# Mutations in a nanobody designed against an Erwiniaceae lysozyme

A helical tyrosine stood out in the site on this Erwiniaceae lysozyme, offering both an aromatic surface and hydrogen-bonding partners to the starting nanobody. All structures and binding outcomes described here were computed rather than measured.

Target sequence: MGYGYLIRNASEFEEYKNGISVTQADSLFRKVLVMYENAVKKFVKVNLTQSQFDALTILCYNIGIGNDSRGFGGSTVVKIINGESTGNLDSAWKAWNKSQGSVSSGLMKRRETELKIYYKADYTRL

Starting nanobody: QVQLQESGGGLVQPGGSLRLSCIASGRTFSIFAMGWFRQVPGKERTFVSGIEMAHGDAYYVNSVKGRFTISRDRAKNTVYLQMNSLKPEDTAVYYCAALLILSETFYWGQGTQVTVSS

Folding the sequences together gives this model.
């Protein structure tokens, strides 16, 4: 579902025969981003601060929307936040750290940064 | 909050190639997409190509598809535009742009001139 929408959005850029203005490009990229924001709103059933919402949107974009059993929607992160599972949120978040089957130091750094935003509203990088 | 630095512009003959690079620095964590716009004197800036930094999904305006290829290096916060089969119509100032998840507007580089001429 989510992947098909991304492919369809890419084709939409190509349909502009007379070029794409800055305003049009902003609108087109905004459609893609809104999909991830809406996924957070759909799967997270508790109130979020702005920084918590932002951190989860970034995570959702990075790991994919999924559904109730896969990706962001099926994640232990979402279950813990919703009170549907017990466990350490930090550990569940950091478990999304693999690229091509191997732990990625780049992904670990991203998860750590997202958690700083989530807990501290700290939008700075190290 | 984000600074963008382009490189790789220049003068090239019709049919030739150039590779543009753009590196992002500053608060780059939440960059959702990066890409390229171009502007000729007297006209508004228009979209050329963009790429989502996390997944690498690429987007092109119709007039450059098949000739230009965008790519990124997430570790370096860098985007590249390989421009092949260049035409005089591609002559413009090319601006790197970045869209952050949290912003409602593009961040812009200073621009790099591409001139396709005999």
């Amino acid at each position: 579902m989510g992947y098909g929408y991304l492919i369809r959005n890419a084709s939409e850029f190509e349909e502009y025969k007379n070029g794409i203005s800055v305003t049009q490009a902003d609108s087109l990229f905004r459609k893609v981003l809104v999909m991830y924001e809406n996924a957070v709103k759909k799967f997270v059933k508790v109130n979020l601060t702005q920084s918590q919402f932002d951190a989860l949107t970034i995570l959702c974009y990075n790991i994919g929307i999924g559904n109730d059993s896969r990706g962001f929607g099926g994640s232990t992160v979402v279950k813990i936040i919703n009170g549907e599972s017990t466990g350490n949120l930090d550990s569940a978040w950091k478990a999304w750290n693999k690229s091509q089957g191997s732990v990625s130091s780049g992904l670990m750094k991203r998860r750590e940064t997202e958690l700083k935003i989530y807990y501290k509203a700290d939008y700075t990088r190290l | 909050q984000v600074q963008l630095q382009e490189s790789g512009g220049g003068l090239v003959q019709p049919g030739g190639s150039l590779r543009l690079s753009c590196i992002a620095s500053g608060r780059t964590f939440s960059i959702f997409a990066m890409g390229w716009f171009r502007q000729v004197p007297g006209k508004e800036r228009t979209f050329v190509s963009g790429i989502e930094m996390a997944h690498g999904d690429a987007y092109y305006v119709n007039s450059v598809k098949g000739r230009f290829t965008i790519s990124r290096d997430r570790a370096k916060n860098t985007v590249y535009l390989q421009m092949n089969s260049l035409k005089p119509e591609d002559t413009a100032v090319y601006y790197c742009a970045a869209l952050l998840i949290l912003s409602e507007t593009f961040y812009w580089g200073q621009g790099t001139q591409v001139t396709v001429s005999s």

Residues were numbered sequentially along each chain, not by an antibody scheme. The tyrosine, target Y61, met the binder's CDR1 and CDR2 loops, while framework and CDR3 residues covered a largely nonpolar face around target V22, A25 and F29. A script made each variant from the working design, meaning the best design up to that point. All mutations were in the binder.

## R27S/S30P/F32Y/Y59F

In CDR1, R27 grazed target T124, S30 had no lasting contact, and F32 lay against target F29, V32, L33 and Y61. In CDR2, Y59 covered target N9, A10, F13 and F29. R27S/S30P/F32Y/Y59F was predicted to be roughly neutral for binding and was not kept.

F59 retained the tyrosine's partners, suggesting that the hydroxyl was dispensable. P30 reached target I58 and Y61, but binder F29 and Y32 lost some packing, so gains and losses may have cancelled.

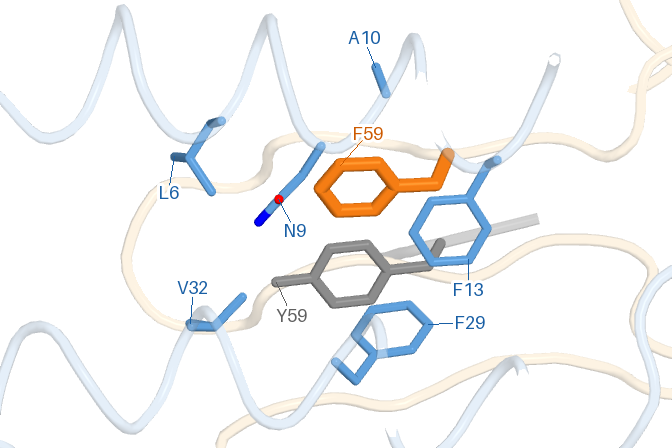
Y59F near target N9, A10, F13 and F29, with the old side chain gray, the new one orange and target residues blue. The close-ups each come from a single predicted structure, whose polar contacts are dashed; the text follows the consensus of the predictions, so the two can differ.

## F29S/G50M/E52F/T105N

Binder F29 in CDR1 rested on target I58, R110, T113, E114 and I117, and E52 in CDR2 hydrogen-bonded to target Y61. G50 and T105 only brushed target F29 and D26, respectively. Under F29S/G50M/E52F/T105N, the modelled interface became neither appreciably stronger nor weaker, and the starting design stayed.

S29 kept none of the ring's packing, making only a backbone hydrogen bond to target R110. M50 and F52 both settled on target F29, and this added nonpolar contact may have compensated.

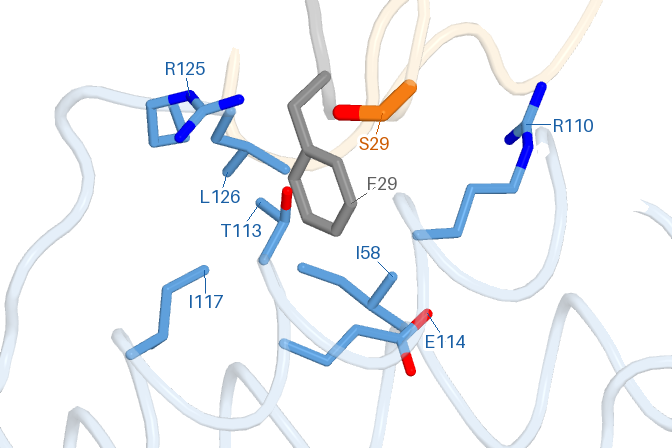
F29S with target I58, R110, T113, E114 and I117.

## H55Q

H55 in CDR2 lay against target Y61 and N62 and hydrogen-bonded to the Y61 backbone. Under H55Q, the predicted affinity moved upward, and the variant became the working design.

Q55 bonded to the backbone of target N62 as well as Y61, probably because a flexible, neutral amide fitted these groups better than a rigid ring. Nearby, the backbone of binder I31 gained a bond to target Y61 and binder F32 reached target Y36, although binder R74 lost its bond to target N62.

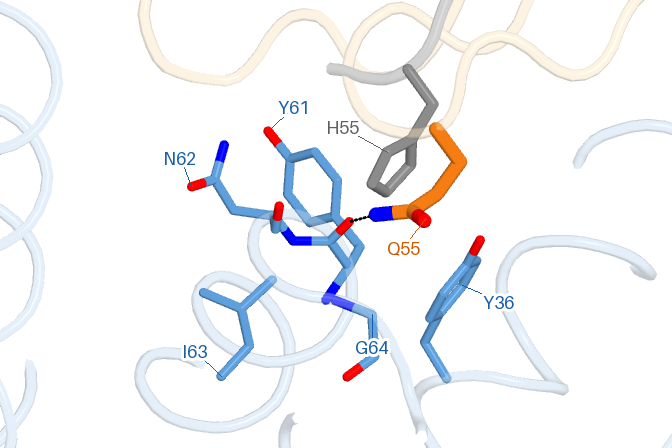
H55Q with target Y36, Y61, N62 and G64.

## F32L

F32 in CDR1 sat among target F29, V32, L33, Y36 and Y61. With F32L, the binder was expected to hold the target less avidly, and the mutation was dropped.

L32 contacted only target Y61, through packing and a backbone hydrogen bond, and binder Q55 lost its bond to that residue. Leucine was still hydrophobic, but apparently too small to span the patch that the ring had covered.

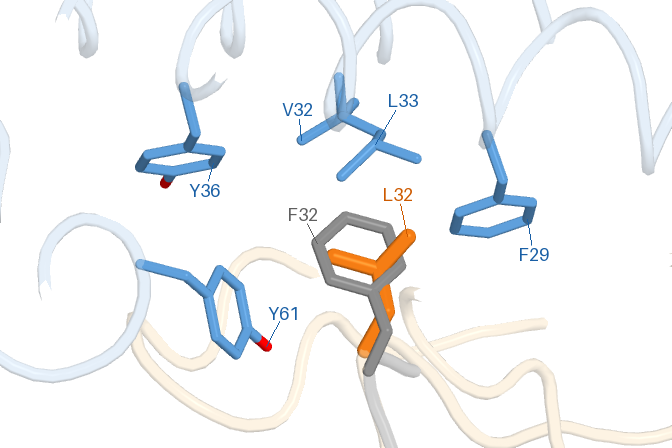
F32L with target F29, V32, L33, Y36 and Y61.

## F29L/E104A

Binder F29 now contacted target I58, R110, T113, E114 and L126, while E104 in CDR3 skimmed target D26 and R30. Our calculations indicated that F29L/E104A favored complex formation, and both mutations were carried forward.

L29 lay against target K109, R110, T113 and L126, and the backbone of binder M53 gained a bond to target Y61. A104 hardly reached the target. Leucine may have suited the aliphatic stems of the basic residues, or removing a carboxylate near target D26 may have helped, but neither mutation was tested alone.

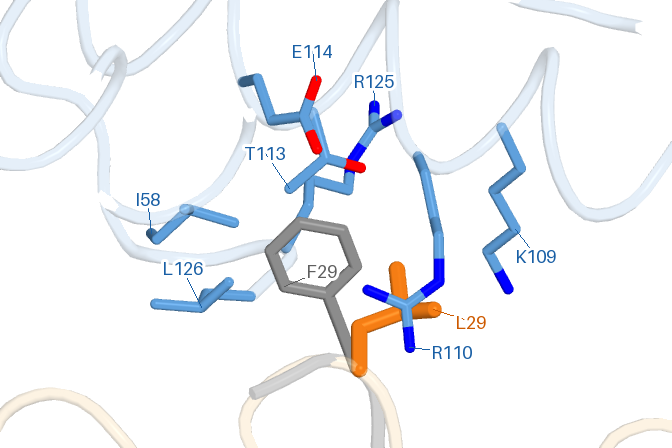
F29L with target K109, R110, T113 and L126.

## Q55D

Binder Q55 was hydrogen-bonded to the backbone of target Y61 and N62. The computed binding of the Q55D variant was far weaker than that of the working design, which was retained.

D55 made neither bond and only grazed target Y36, to which binder E52 also lost a hydrogen bond. Aspartate is shorter than glutamine and has no side-chain donor for a backbone carbonyl, which probably explained the loss.

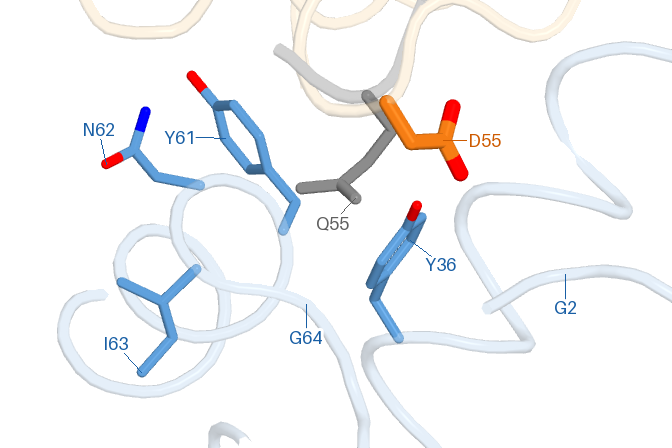
Q55D with target Y36, Y61, N62 and G64.

## L102N

L102 in CDR3 nestled against target D54, Y123 and L126. L102N was predicted to be unfavorable for binding and was set aside.

N102 made only glancing contact with target Q50 and D54, and binder R27 and S30 lost contacts with target T124 and L126, respectively. Asparagine is close to leucine in size, so the likely cause was the loss of nonpolar surface beside the target's C-terminal loop.

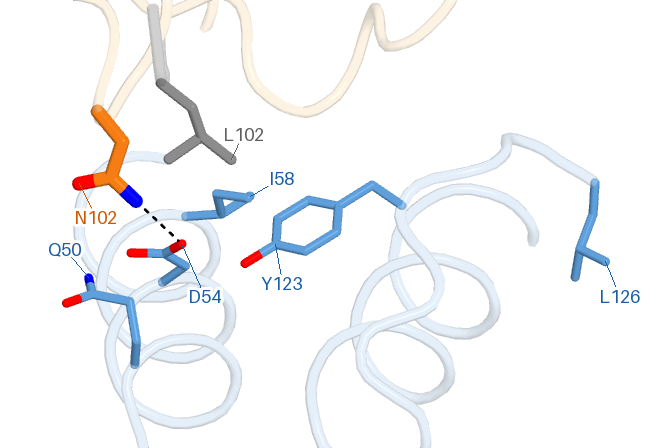
L102N with target Q50, D54, Y123 and L126.

## R27T/L29W/D57V/L102R

Binder R27 bonded to the backbone of target T124, and D57 touched target L6. L29 lay on target K109, R110, T113 and L126, and L102 on target D54, Y123 and L126. Under R27T/L29W/D57V/L102R, the modelled interface became weaker, leaving the working design unchanged.

W29 shifted toward target I58, I117, Y123 and R125, V57 met target R8, and R102 formed a salt bridge with target D54. However, the bonds from binder position 27 to target T124 and from Q55 to target N62 disappeared. The bulkier residues may have gained local contacts at the expense of the overall fit.

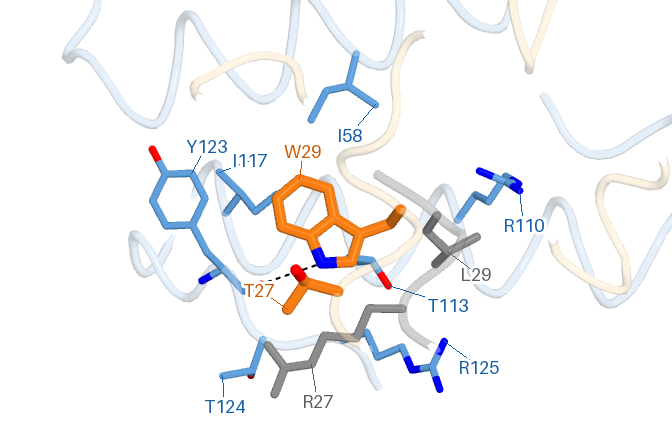
L29W and R27T with target I58, T113, I117, Y123, T124 and R125.

## Q55E/L102I

Q55 engaged the backbone of target Y61 and N62, and L102 contacted target D54, Y123 and L126. Under Q55E/L102I, the predicted affinity moved sharply downward, and the pair was discarded.

E55 lost the backbone bonds and merely brushed target Y36 and G64, whereas I102 still found packing, on target I58 and Y123. Glutamate has the reach of glutamine without its donor. Together with Q55D, this pointed to the value of the amide, although the isoleucine may have contributed to the decline.

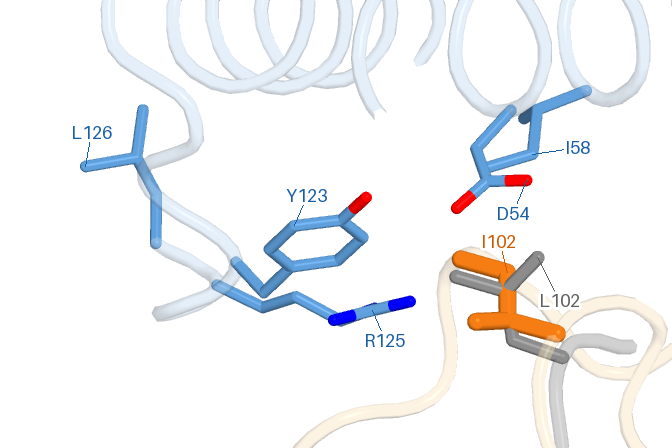
L102I with target D54, I58, Y123 and L126.

## Y59P

Y59 in CDR2 spread across target N9, A10, F13, F29 and V32. With Y59P, the binder was expected to bind less avidly, so tyrosine stayed.

P59 touched target L6, F13 and F29 but gave up the other partners, and binder E52 and V61 lost contacts too. Proline lacks both the broad aromatic face and a backbone NH, so it may have reduced coverage while disturbing the local strand.

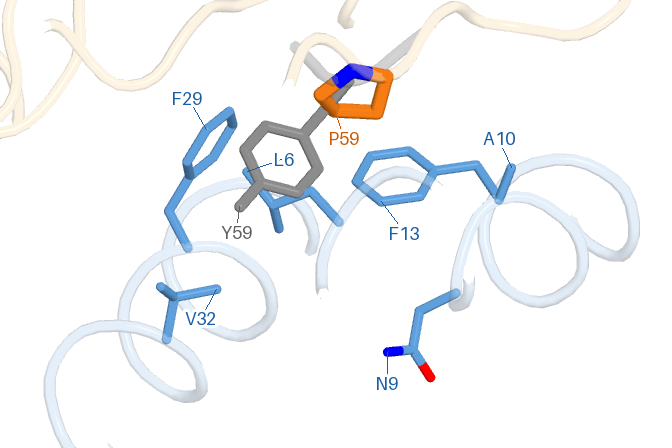
Y59P with target L6, N9, A10, F13, F29 and V32.

## R27H/D57N/S103N/A104Q

R27 bonded to the backbone of target T124, and D57 rested on target L6. In CDR3, S103 had no stable partner and A104 grazed target D26. Our calculations indicated that R27H/D57N/S103N/A104Q favored complex formation, and this variant became the working design.

Q104 now lay against target R30, a plausible benefit of its longer side chain. Yet H27 and N57 made only marginal contacts and N103 made no steady one, so the contacts did not fully explain the gain.

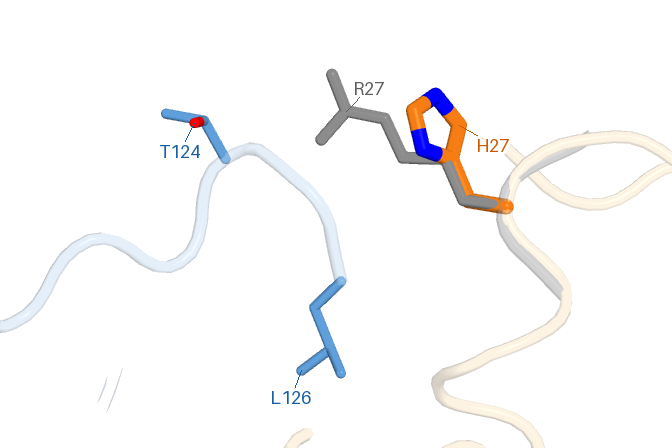
R27H with target T124 and L126.

## L29E/E52I/L100W/F106H

L29 contacted target K109, R110, T113 and L126, and E52 touched target V32 and bonded to target Y36. In CDR3, L100 had no regular partner, and F106 covered target V22, A25 and D26. The computed binding of the L29E/E52I/L100W/F106H variant was weaker than that of the working design, and it was not adopted.

E29 formed a salt bridge with target K109 and H106 a hydrogen bond to target D26, but both positions surrendered nonpolar packing. I52 met target F29, V32 and Y61, and W100 reached target L126. The new polar pairs, which must compete with water, may not have repaid the lost burial.

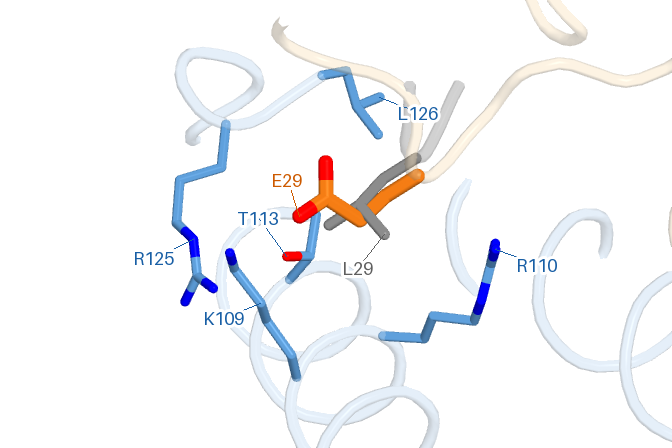
L29E with target K109, R110, T113 and L126.

## L29V/A54P/L100F/N103L

L29 lay on target K109, R110, T113 and L126. A54 in CDR2 sat against target Y61 and N62, its backbone bonded to Y61, while L100 and N103 had no persistent contacts. L29V/A54P/L100F/N103L was predicted to be strongly unfavorable for binding and was rejected.

V29 kept only target R110 and T113, and F100 and L103 found no partners. P54 lost the bond to target Y61, consistent with proline's missing NH. That loss and the shorter reach of valine were plausible causes, though neither was isolated.

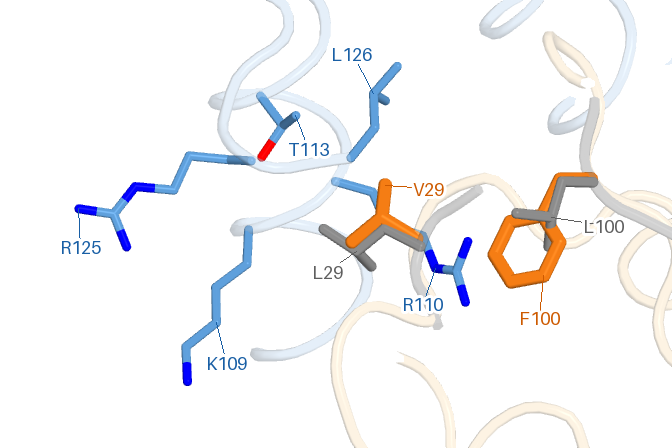
L29V and L100F with target K109, R110, T113 and L126.

## Q55Y

Q55 leaned on target Y36 while bonding to the backbone of target Y61 and N62. Under Q55Y, the modelled interface became much weaker, and glutamine was retained.

Y55 still touched target Y36 but bonded to the backbone of target G64 instead. Binder E52 lost its bond to target Y36, and A54 its contact with target N62. The long, rigid side chain probably carried its donor past the groups that glutamine had reached.

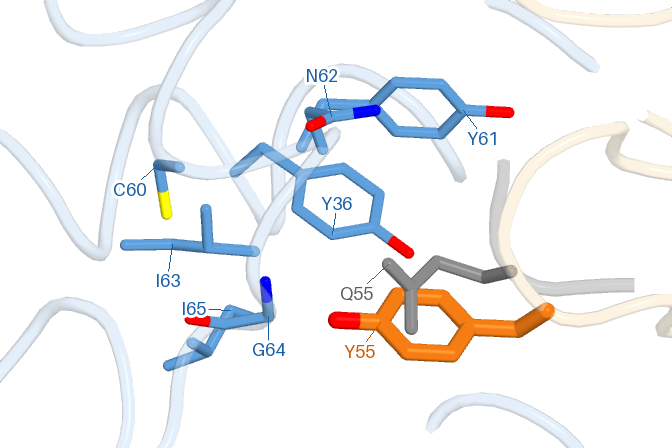
Q55Y with target Y36, Y61, N62 and G64.

## S30N/A54V

S30 in CDR1 touched target L126, and A54 adjoined target Y61 and N62. With S30N/A54V, the binder was expected to engage the target less avidly, and neither mutation was kept.

Both new residues preserved these contacts, and binder Q104 gained others. However, binder F32 and E52 lost interactions with target Y36, and E52 also left target V32. Added bulk at either position may have displaced these neighbors.

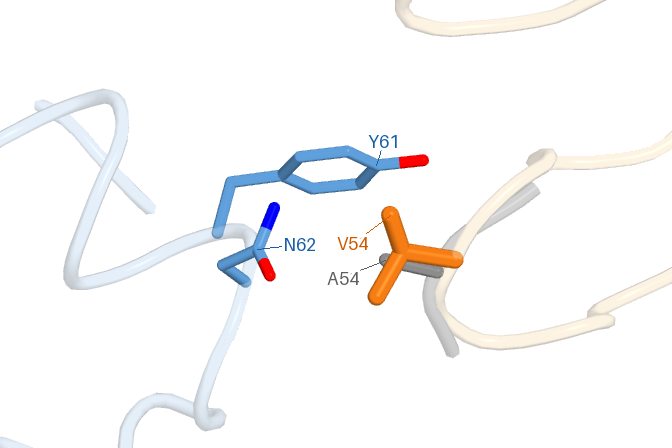
A54V with target Y61 and N62.

## I31M/G50R

I31 in CDR1 lightly touched target Y61, and G50 in CDR2 scarcely reached target F29. Under I31M/G50R, the predicted affinity fell steeply, and the working design stood.

M31 remained peripheral. R50 pressed against target F29, while binder A33 lost that contact and E52 lost target V32. Methionine had been tolerated at position 50 in an earlier combination, so placing a long, charged side chain on this nonpolar patch seemed a likelier cause than the loss of glycine itself. A contribution from I31M could not be excluded.

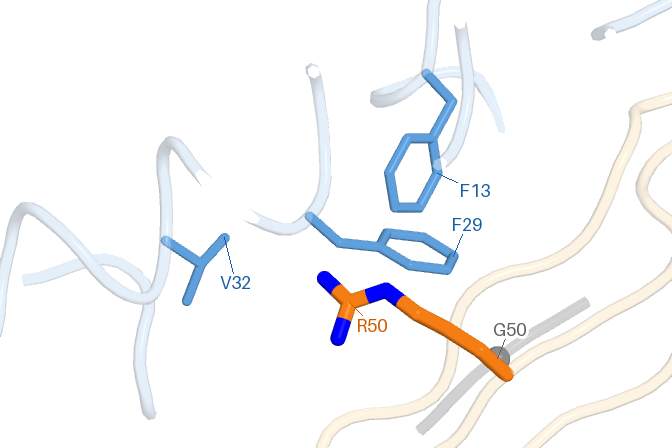
G50R with target F13, F29 and V32.

## The final design: R27H/F29L/H55Q/D57N/S103N/E104Q

The best design combined H55Q, F29L/E104A and R27H/D57N/S103N/A104Q, with position 104 passing through alanine to glutamine. It was predicted to bind far better than the starting nanobody, and its interface was modelled with confidence.

Final sequence: QVQLQESGGGLVQPGGSLRLSCIASGHTLSIFAMGWFRQVPGKERTFVSGIEMAQGNAYYVNSVKGRFTISRDRAKNTVYLQMNSLKPEDTAVYYCAALLILNQTFYWGQGTQVTVSS

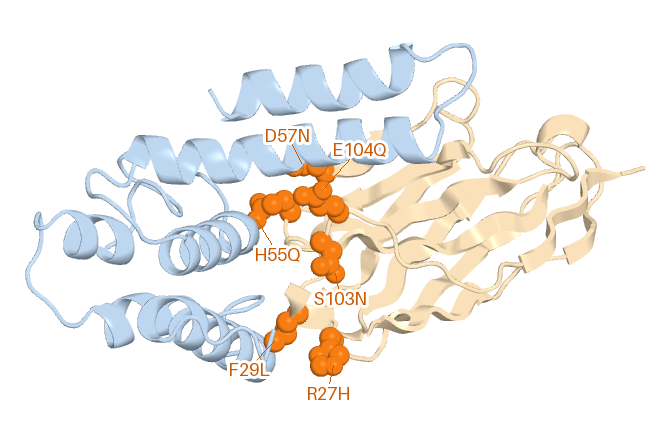
The final complex, with the target pale blue, the binder pale orange and side chains that differ from the start as orange spheres.

## What the predictions favored

The clearest preference was for glutamine at binder position 55, where a neutral amide reached the backbone of target Y61 and N62. Histidine served less well, and variants with aspartate, glutamate or tyrosine fared far worse. Beside it, the favored designs kept a small alanine at 54 with its backbone available to target Y61.

Around this polar center, the predictions favored nonpolar coverage: an aromatic ring at 32 against target V32, L33, Y36 and Y61, another at 59 over target F13 and F29, and leucine at 102 against target Y123 and L126. Leucine at 29 and glutamine at 104 were supported only in combination with other mutations. Binder F37, F47, L99, I101, F106 and W108 completed the hydrophobic face, although none was varied alone.

The predictions argued against shrinking the rings at 32 and 59 or making 102 polar and, less directly, against proline at 54 or arginine at 50. Variants that gained salt bridges while giving up established packing or backbone hydrogen bonds were predicted to bind more weakly.